The target was MepB, a protein from Bacteroidota: MTNSSKIFSEIQLLNNSIFKVCGIELENVETEKESQEYSAHNFELNKQKVKFRMAKITPTKTGQFVTIWKRNENGITEPHNVDDVFEFYLIVTRQAERFGVFIFDKTVLSENRILTSKKGEGKRGIRVYPNWSVTENKQAQKTQNWQTKYFVEIGNGIETDLNKVKKLLKIELEKN

The starting design was a 71-residue minibinder: NDQVEDDEQEEAMFGIMLDILQKVGDVEAGVAEIKRRFRARGYNPQSDDFIEVLQRAVDEFEDAQRERAQQ

Folding the sequences together gives this model.
């Protein structure tokens, strides 16, 4: 059944750079069978279900492209639904020496019509703009503006904003 | 000539192209159908922007087809 023997290097990087440092346990890393062009994986962070993708630089446009879909009962790709069982979508971006992760929860994805809901069909792929992308048209700037609220840059001489990571992953204080 | 400049347009095109490929079930026939439909809507199927989105949809479809064949 399971043929994987290695954890994908970018997931290892996230684990070493933010998850472990924040006291978050990474478990059950599984490669998805589809979307291998975007390194699709599933894993758990403190038992919360996470979907993972790595975006790709494309030749004709700034930013990066990534797929975000599921296979339905008939084996056909379709957008994720607001009712799907997962807590976060993590999308990593890399460009030269820069690296970072978008941490999206369902609310953000739904508000931006990425998930299918009563309001309409979601999307099978999106363009993401890390903070270092130079966006020049108004539509791309608007997209980058809301997306970077969920973006954390890692490495390259930049101290990682671990408080932002904890906030985005909804790390709560324990109660008696 | 600004056919795939908007990321919302790109995202919609990708979804439609992938959907057509999956419904047709064949890359060659699916690409032909995609080009026919988008040309009718005023897109230039020979533009670099169109070809880039189409290539991404084909790559994703072929990836999914390979996984299904391994069942």
């Amino acid at each position: 059944m399971t043929n994987s023997s290695k954890i994908f290097s970018e997931i290892q990087l996230l684990n070493n750079s933010i998850f472990k440092v924040c006291g978050i346990e990474l478990e059950n890393v599984e490669t998805e069978k589809e979307s291998q062009e975007y390194s699709a994986h599933n894993f758990e962070l403190n038992k919360q279900k996470v979907k993972f993708r790595m975006a790709k630089i494309t030749p004709t446009k700034t930013g990066q492209f990534v797929t975000i879909w599921k296979r339905n009962e008939n084996g056909i790709t379709e957008p994720h639904n607001v009712d799907d069982v997962f807590e976060f979508y993590l999308i990593v971006t890399r460009q030269a020496e820069r690296f970072g992760v978008f941490i999206f929860d369902k609310t953000v994805l739904s508000e931006n019509r990425i998930l299918t809901s009563k309001k309409g069909e979601g999307k099978r792929g999106i363009r993401v703009y890390p903070n270092w992308s130079v966006t020049e048209n108004k539509q791309a700037q608007k997209t980058q503006n809301w997306q970077t609220k969920y973006f954390v840059e890692i490495g390259n001489g930049i101290e990682t904003d671990l408080n932002k990571v904890k906030k985005l992953l909804k790390i709560e204080l324990e109660k008696n | 000539n600004d056919q795939v400049e908007d990321d919302e347009q790109e995202e919609a095109m990708f979804g439609i192209m992938l959907d057509i490929l999956q419904k047709v079930g064949d890359v060659e026939a699916g690409v032909a159908e995609i080009k026919r439909r988008f040309r009718a809507r005023g897109y230039n199927p020979q533009s670099d922007d169109f070809i880039e989105v189409l290539q991404r949809a084909v790559d994703e479809f072929e990836d999914a087809q390979r996984e299904r064949a391994q069942q």

The site was a patch of strands on MepB, carrying F65, T67, I76, T77 and R127, rimmed by largely polar loops. Binder helix 1 laid F14 against target F65 and T67 and turned acidic side chains toward target K123, R124 and R127. Helix 3 ran from the target's T58–K61 loop past W69 to its K33–Q36 loop. Binding was never measured, and every structure and effect described here came from a structure prediction model. Each step was compared with the template, meaning the best design up to that point.

The first step combined G15S and Q22A, and the variant was far less likely to bind, by the model. Binder Q22 had rested against target I76 and T77, while G15 only grazed target R124. The variant could not be placed reliably, so its contacts were unknown. Alanine may have been too short, or serine may have crowded a spot suited to glycine.

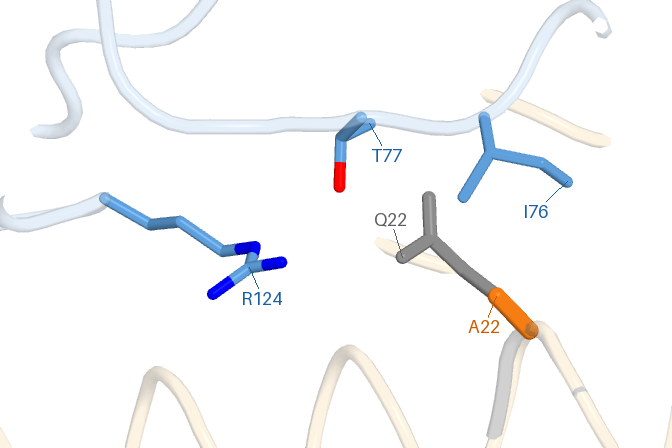
Q22A, with the variant laid onto the earlier pose, showing the old side chain in gray, the new one in orange and target I76, T77 and R124 in blue. Only one of the repeated predictions is pictured each time, with dashes for its possible hydrogen bonds; the discussion ignores those that don't recur across predictions.

R56L was predicted to strengthen binding greatly, and this variant became the template. The arginine in helix 3 had lain against target T58 and F65, with its positive charge close to target R127. Leucine kept the contacts with T58 and F65, so the likely gain was relief from repulsion, along with a nonpolar partner for the aromatic ring. Binder D7 also settled against target Y129 and T143.

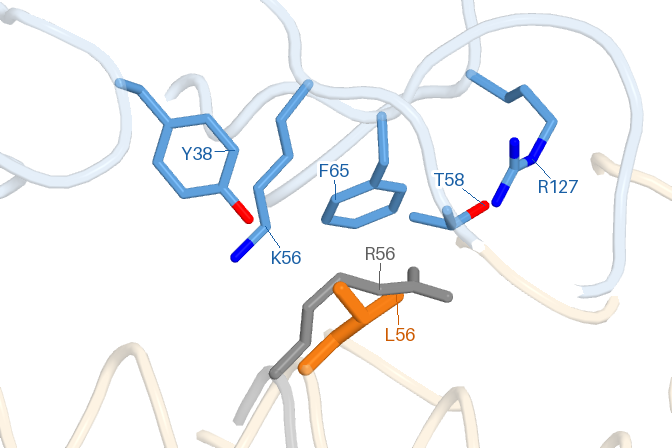
R56L with target Y38, K56, T58, F65 and R127.

With F14L, in helix 1, predicted binding weakened sharply, and the swap was dropped. The phenylalanine had spanned target F65, T67, R124 and G125, whereas leucine reached only F65. New salt bridges from binder D7 and E10 to target K61 did not compensate. Being hydrophobic was apparently not enough here, and the surface seemed to need the breadth of a ring.

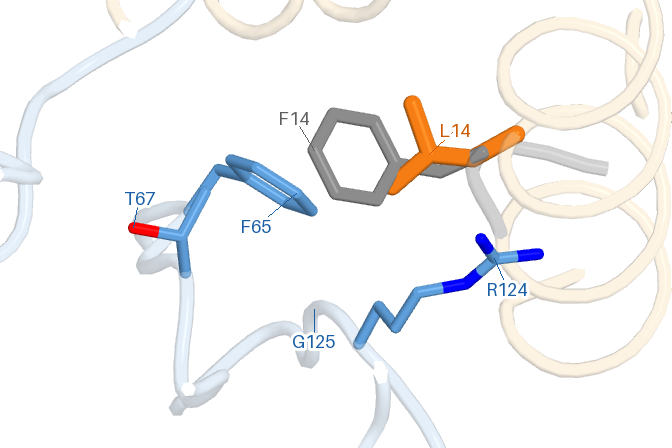
F14L with target F65, T67, R124 and G125.

Pairing L56F with R68K made the design less likely to bind, by the model, so the template stood. Phenylalanine met the same target residues as leucine, T58 and F65. Binder R68 had sat near the like charge of target R71, and lysine, still positive, only brushed R71 and G75. The ring may have fitted less comfortably, but the contacts did not clearly explain the loss.

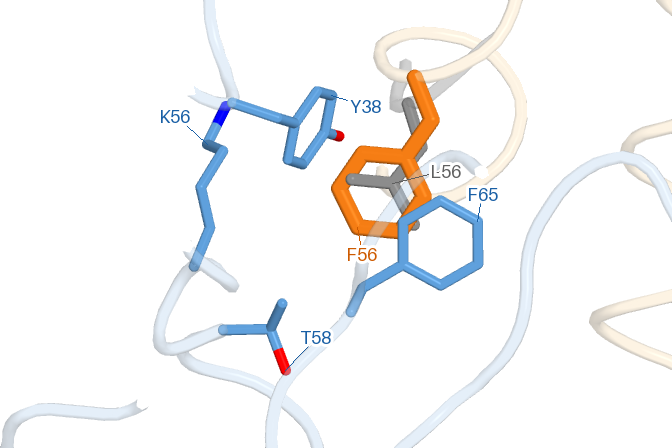
L56F with target Y38, K56, T58 and F65.

The next step brought L18F, L56F, E60T and D63F together and was predicted to weaken binding greatly. Binder E60 had hydrogen-bonded to target S35 and W69, and D63 to the backbone of target S35 and Q36. Those bonds disappeared, leaving the threonine against W69 and F63 against target Q36 and E37. Binder F18 added contact with W69, while F56 lost target T58. Losing the polar anchors was a plausible cause, though no swap was isolated, and none was kept.

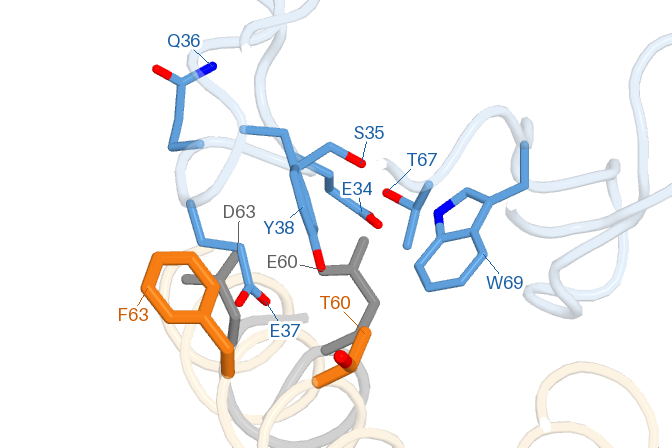
E60T and D63F with target E34 through Y38, T67 and W69.

E5L and A64I together made binding more likely, by the model, and both entered the template. Binder A64 had scarcely reached target E34 and R71, but isoleucine leaned on target W69 and T77, presumably filling space that alanine left empty. In the binder's opening loop, position 5 went from skimming target N137 to a backbone hydrogen bond with target K61. The new hydrophobic contact was the more obvious explanation, though either swap could have contributed.

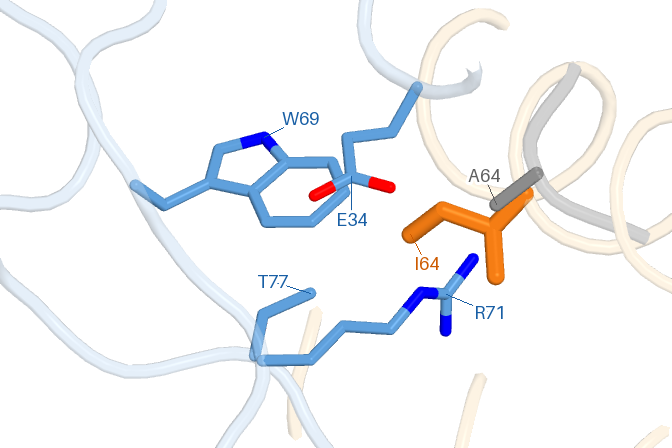
A64I with target E34, W69, R71 and T77.

L56R with I64L was predicted to weaken binding, and neither was carried forward. Leucine at 64 touched target W69 and T77, as isoleucine had. Arginine at 56, however, lost target T58 and again brought a positive charge near target R127. Given the earlier single swap at 56, the arginine was the likelier cause.

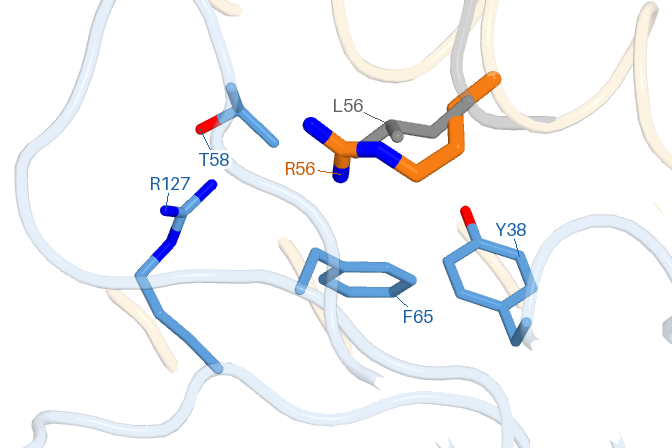
L56R with target Y38, T58, F65 and R127.

E8Y left predicted binding about the same, and the template kept its glutamate. This helix 1 position exchanged a salt bridge to target K123 for contact with target Q139. Either the interactions were of similar worth or the position mattered little.

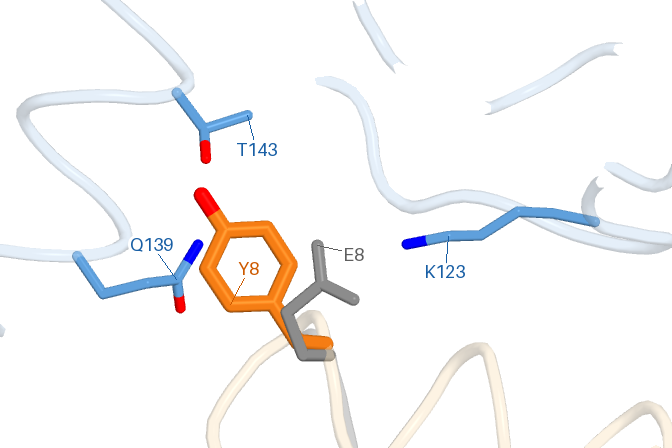
E8Y with target K123, Q139 and T143.

After D49S and E67S, both in helix 3, the design was about as likely to bind as before, by the model. Position 49 gave up target K61 and only skirted T60. Serine at 67 stayed against target K33 and added a hydrogen bond to target E34. Neither acid seemed essential, though a loss and a gain could have cancelled. The template was unchanged.

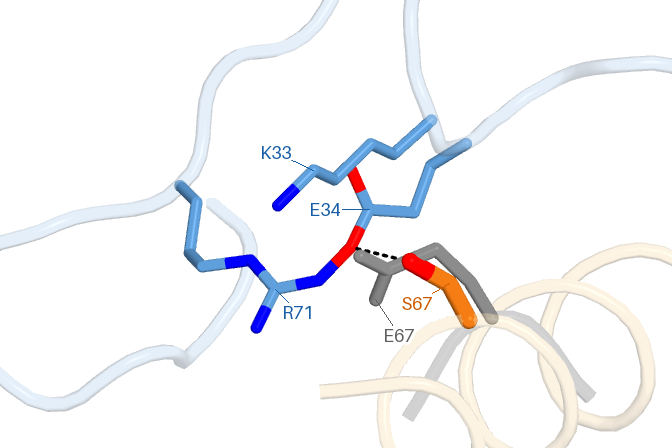
E67S with target K33, E34 and R71.

On its own, E60Y was predicted to weaken binding and was set aside. Tyrosine preserved the contacts with target T67 and W69, including the hydrogen bond to W69, but lost the bond to target S35. Over in helix 1, binder Q22 came away from target I76 and T77. Glutamate probably suited this spot because its compact carboxylate could bridge the serine and the tryptophan.

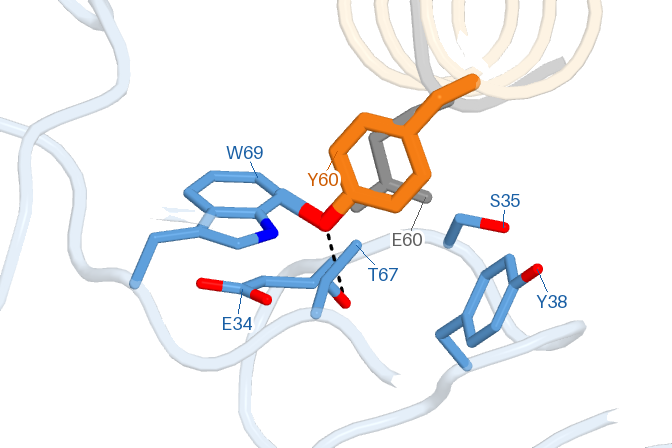
E60Y with target E34, S35, Y38, T67 and W69.

A step combining D19V, D48K, E67Y and R68E was predicted to strengthen binding, and all of them passed into the template. The charge reversal at 68 turned a likely repulsion from target R71 into a salt bridge, at the cost of a hydrogen bond to the backbone of target G75. Position 19 traded its salt bridge with target R124 for nonpolar contact with I76 and R124. Binder Y67 covered target E34 as well as K33, while position 48 remained at the fringe, near target T60. The new charge pairing was an attractive explanation, but it was never tested alone.

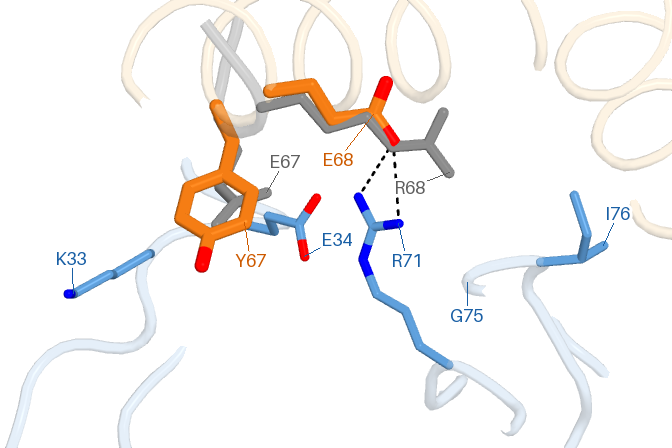
E67Y and R68E with target K33, E34, R71, G75 and I76.

The variant with E8W, E52S, E60I and Y67R was far less likely to bind, by the model, and was discarded. Tryptophan lost the salt bridge to target K123. Serine lost the hydrogen bonds from binder E52 to the target's T58–K61 loop, along with a salt bridge to R127. Isoleucine lay against target Y38, T67 and W69 but could not hydrogen-bond to S35 or W69, and binder R67 shifted to target Q36 and the K33 backbone. The loss at 60 echoed earlier steps, although the blame could not be apportioned.

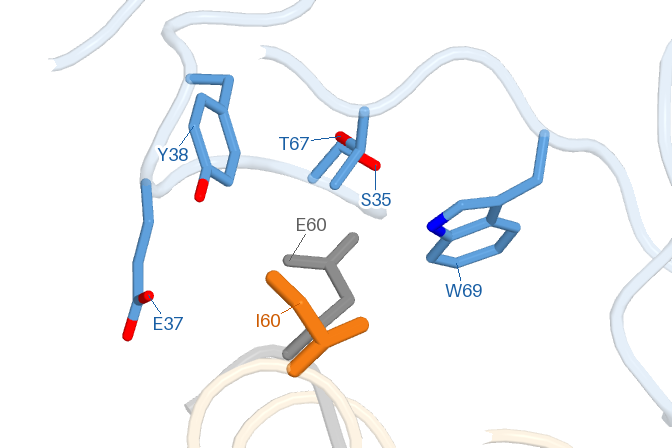
E60I with target S35, E37, Y38, T67 and W69.

F14S, E52Q, R66W and E68Y together were predicted to weaken binding severely, leaving the template in place. The model found no dependable arrangement for this complex. The swaps removed the ring at 14, the charges paired with target R127 and R71, and an arginine that had hydrogen-bonded to target Q36 and the K33 backbone. In light of F14L, I would suspect F14S first, but that is only an inference.

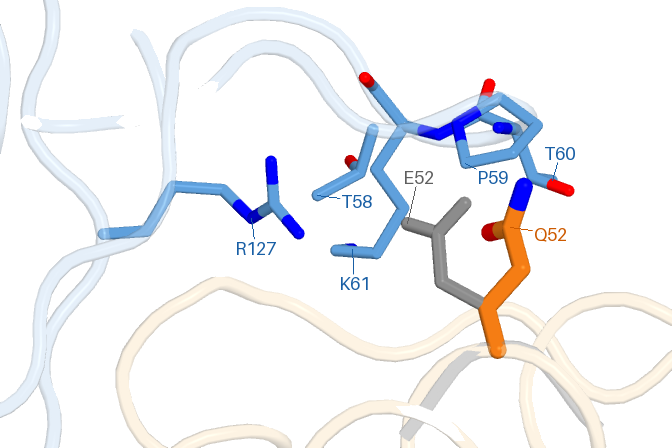
E52Q, with the variant superimposed on the earlier pose, beside target T58, P59, T60, K61 and R127.

N1Q and D6S, in the binder's opening loop, made no appreciable difference to predicted binding and were not retained. Position 1 had no lasting contact with either side chain. Binder D6 had rested on target Q139, and serine only brushed Q139 and K61, which suggested that this contact was dispensable.

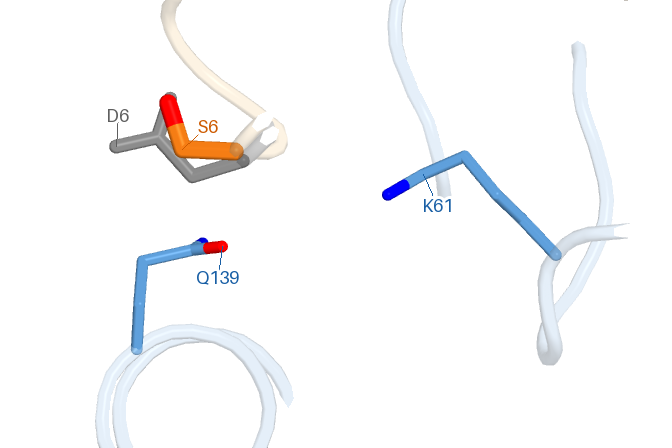
D6S with target K61 and Q139.

With L18V and E52V, the modelled likelihood of binding stayed about level, and the template did not change. Valine at 18 still reached target T77. Valine at 52 sat against target P59, giving up the hydrogen bonds to T58, T60 and K61 and the salt bridge to R127. That network was apparently worth less than it looked, perhaps because polar groups must shed water to pair up.

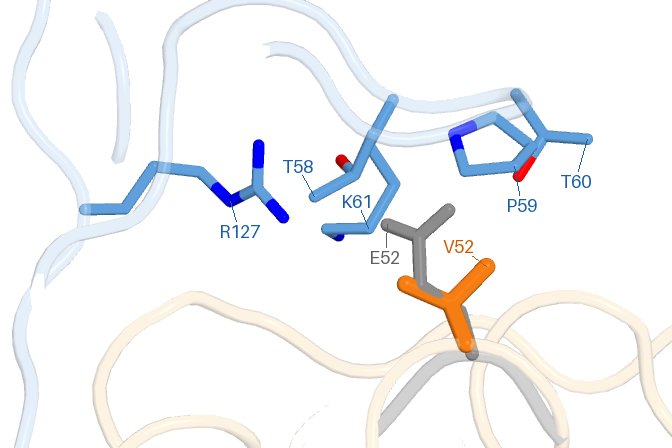
E52V with target T58, P59, T60, K61 and R127.

N1Q paired with Y67A was predicted to leave binding essentially unchanged, and neither was adopted. Position 1 again made no stable contact, and alanine at 67 still touched target K33 and E34. The tyrosine ring therefore seemed to contribute little.

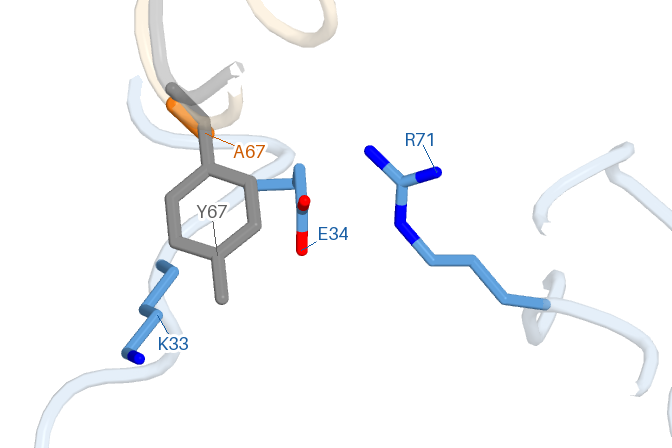
Y67A with target K33, E34 and R71.

The E52N variant was about as likely to bind as the template, by the model, and did not replace it. Asparagine hydrogen-bonded to target T60 and the backbone of P59, but made no salt bridge to target R127. This single swap supported the view that position 52 did not need a charge.

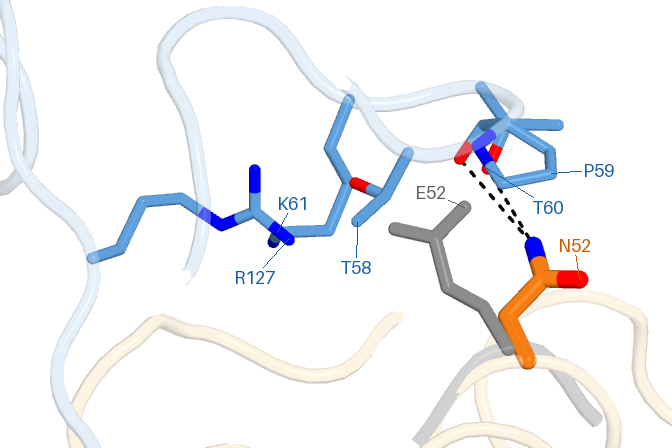
E52N with target T58, P59, T60, K61 and R127.

The best design overall carried E5L, D19V, D48K, R56L, A64I, E67Y and R68E, and by the model it was far more likely to bind than the start. Its sequence was: NDQVLDDEQEEAMFGIMLVILQKVGDVEAGVAEIKRRFRARGYNPQSKDFIEVLQLAVDEFEDIQRYEAQQ

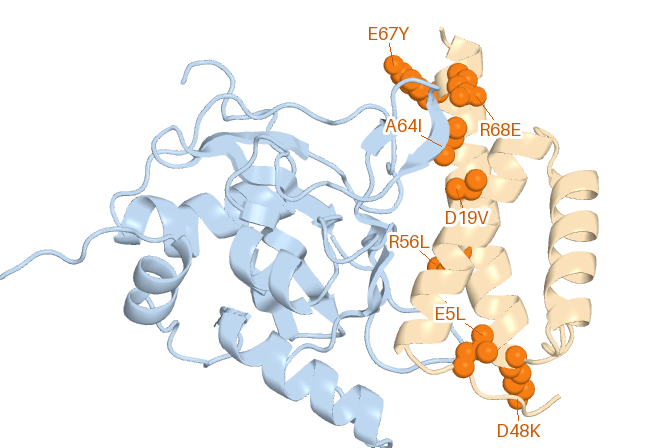
The whole final complex, with the target in pale blue, the binder in pale orange and the side chains that differ from the start as orange spheres.

Against MepB, the predictions favored a hydrophobic center surrounded by well-matched polar groups. The clearest evidence was for phenylalanine at binder position 14, spread over target F65, T67, R124 and G125, for leucine at 56 against target T58 and F65, and for glutamate at 60 bridging target S35 and W69. Combined swaps gave less direct support for isoleucine at 64 beside target W69, valine at 19 and glutamine at 22 near target I76, and an acid at 68 facing target R71. Binder D7, E10 and E11 paired with target K61, R127 and K123, respectively, but were never varied.

Binder positions 1, 6, 8, 49, 52 and 67 tolerated change, and 18 accepted a smaller aliphatic side chain. What the predictions disfavored was shrinking the ring at 14, replacing the carboxylate at 60, and placing a positive charge beside target R127 or, less certainly, R71.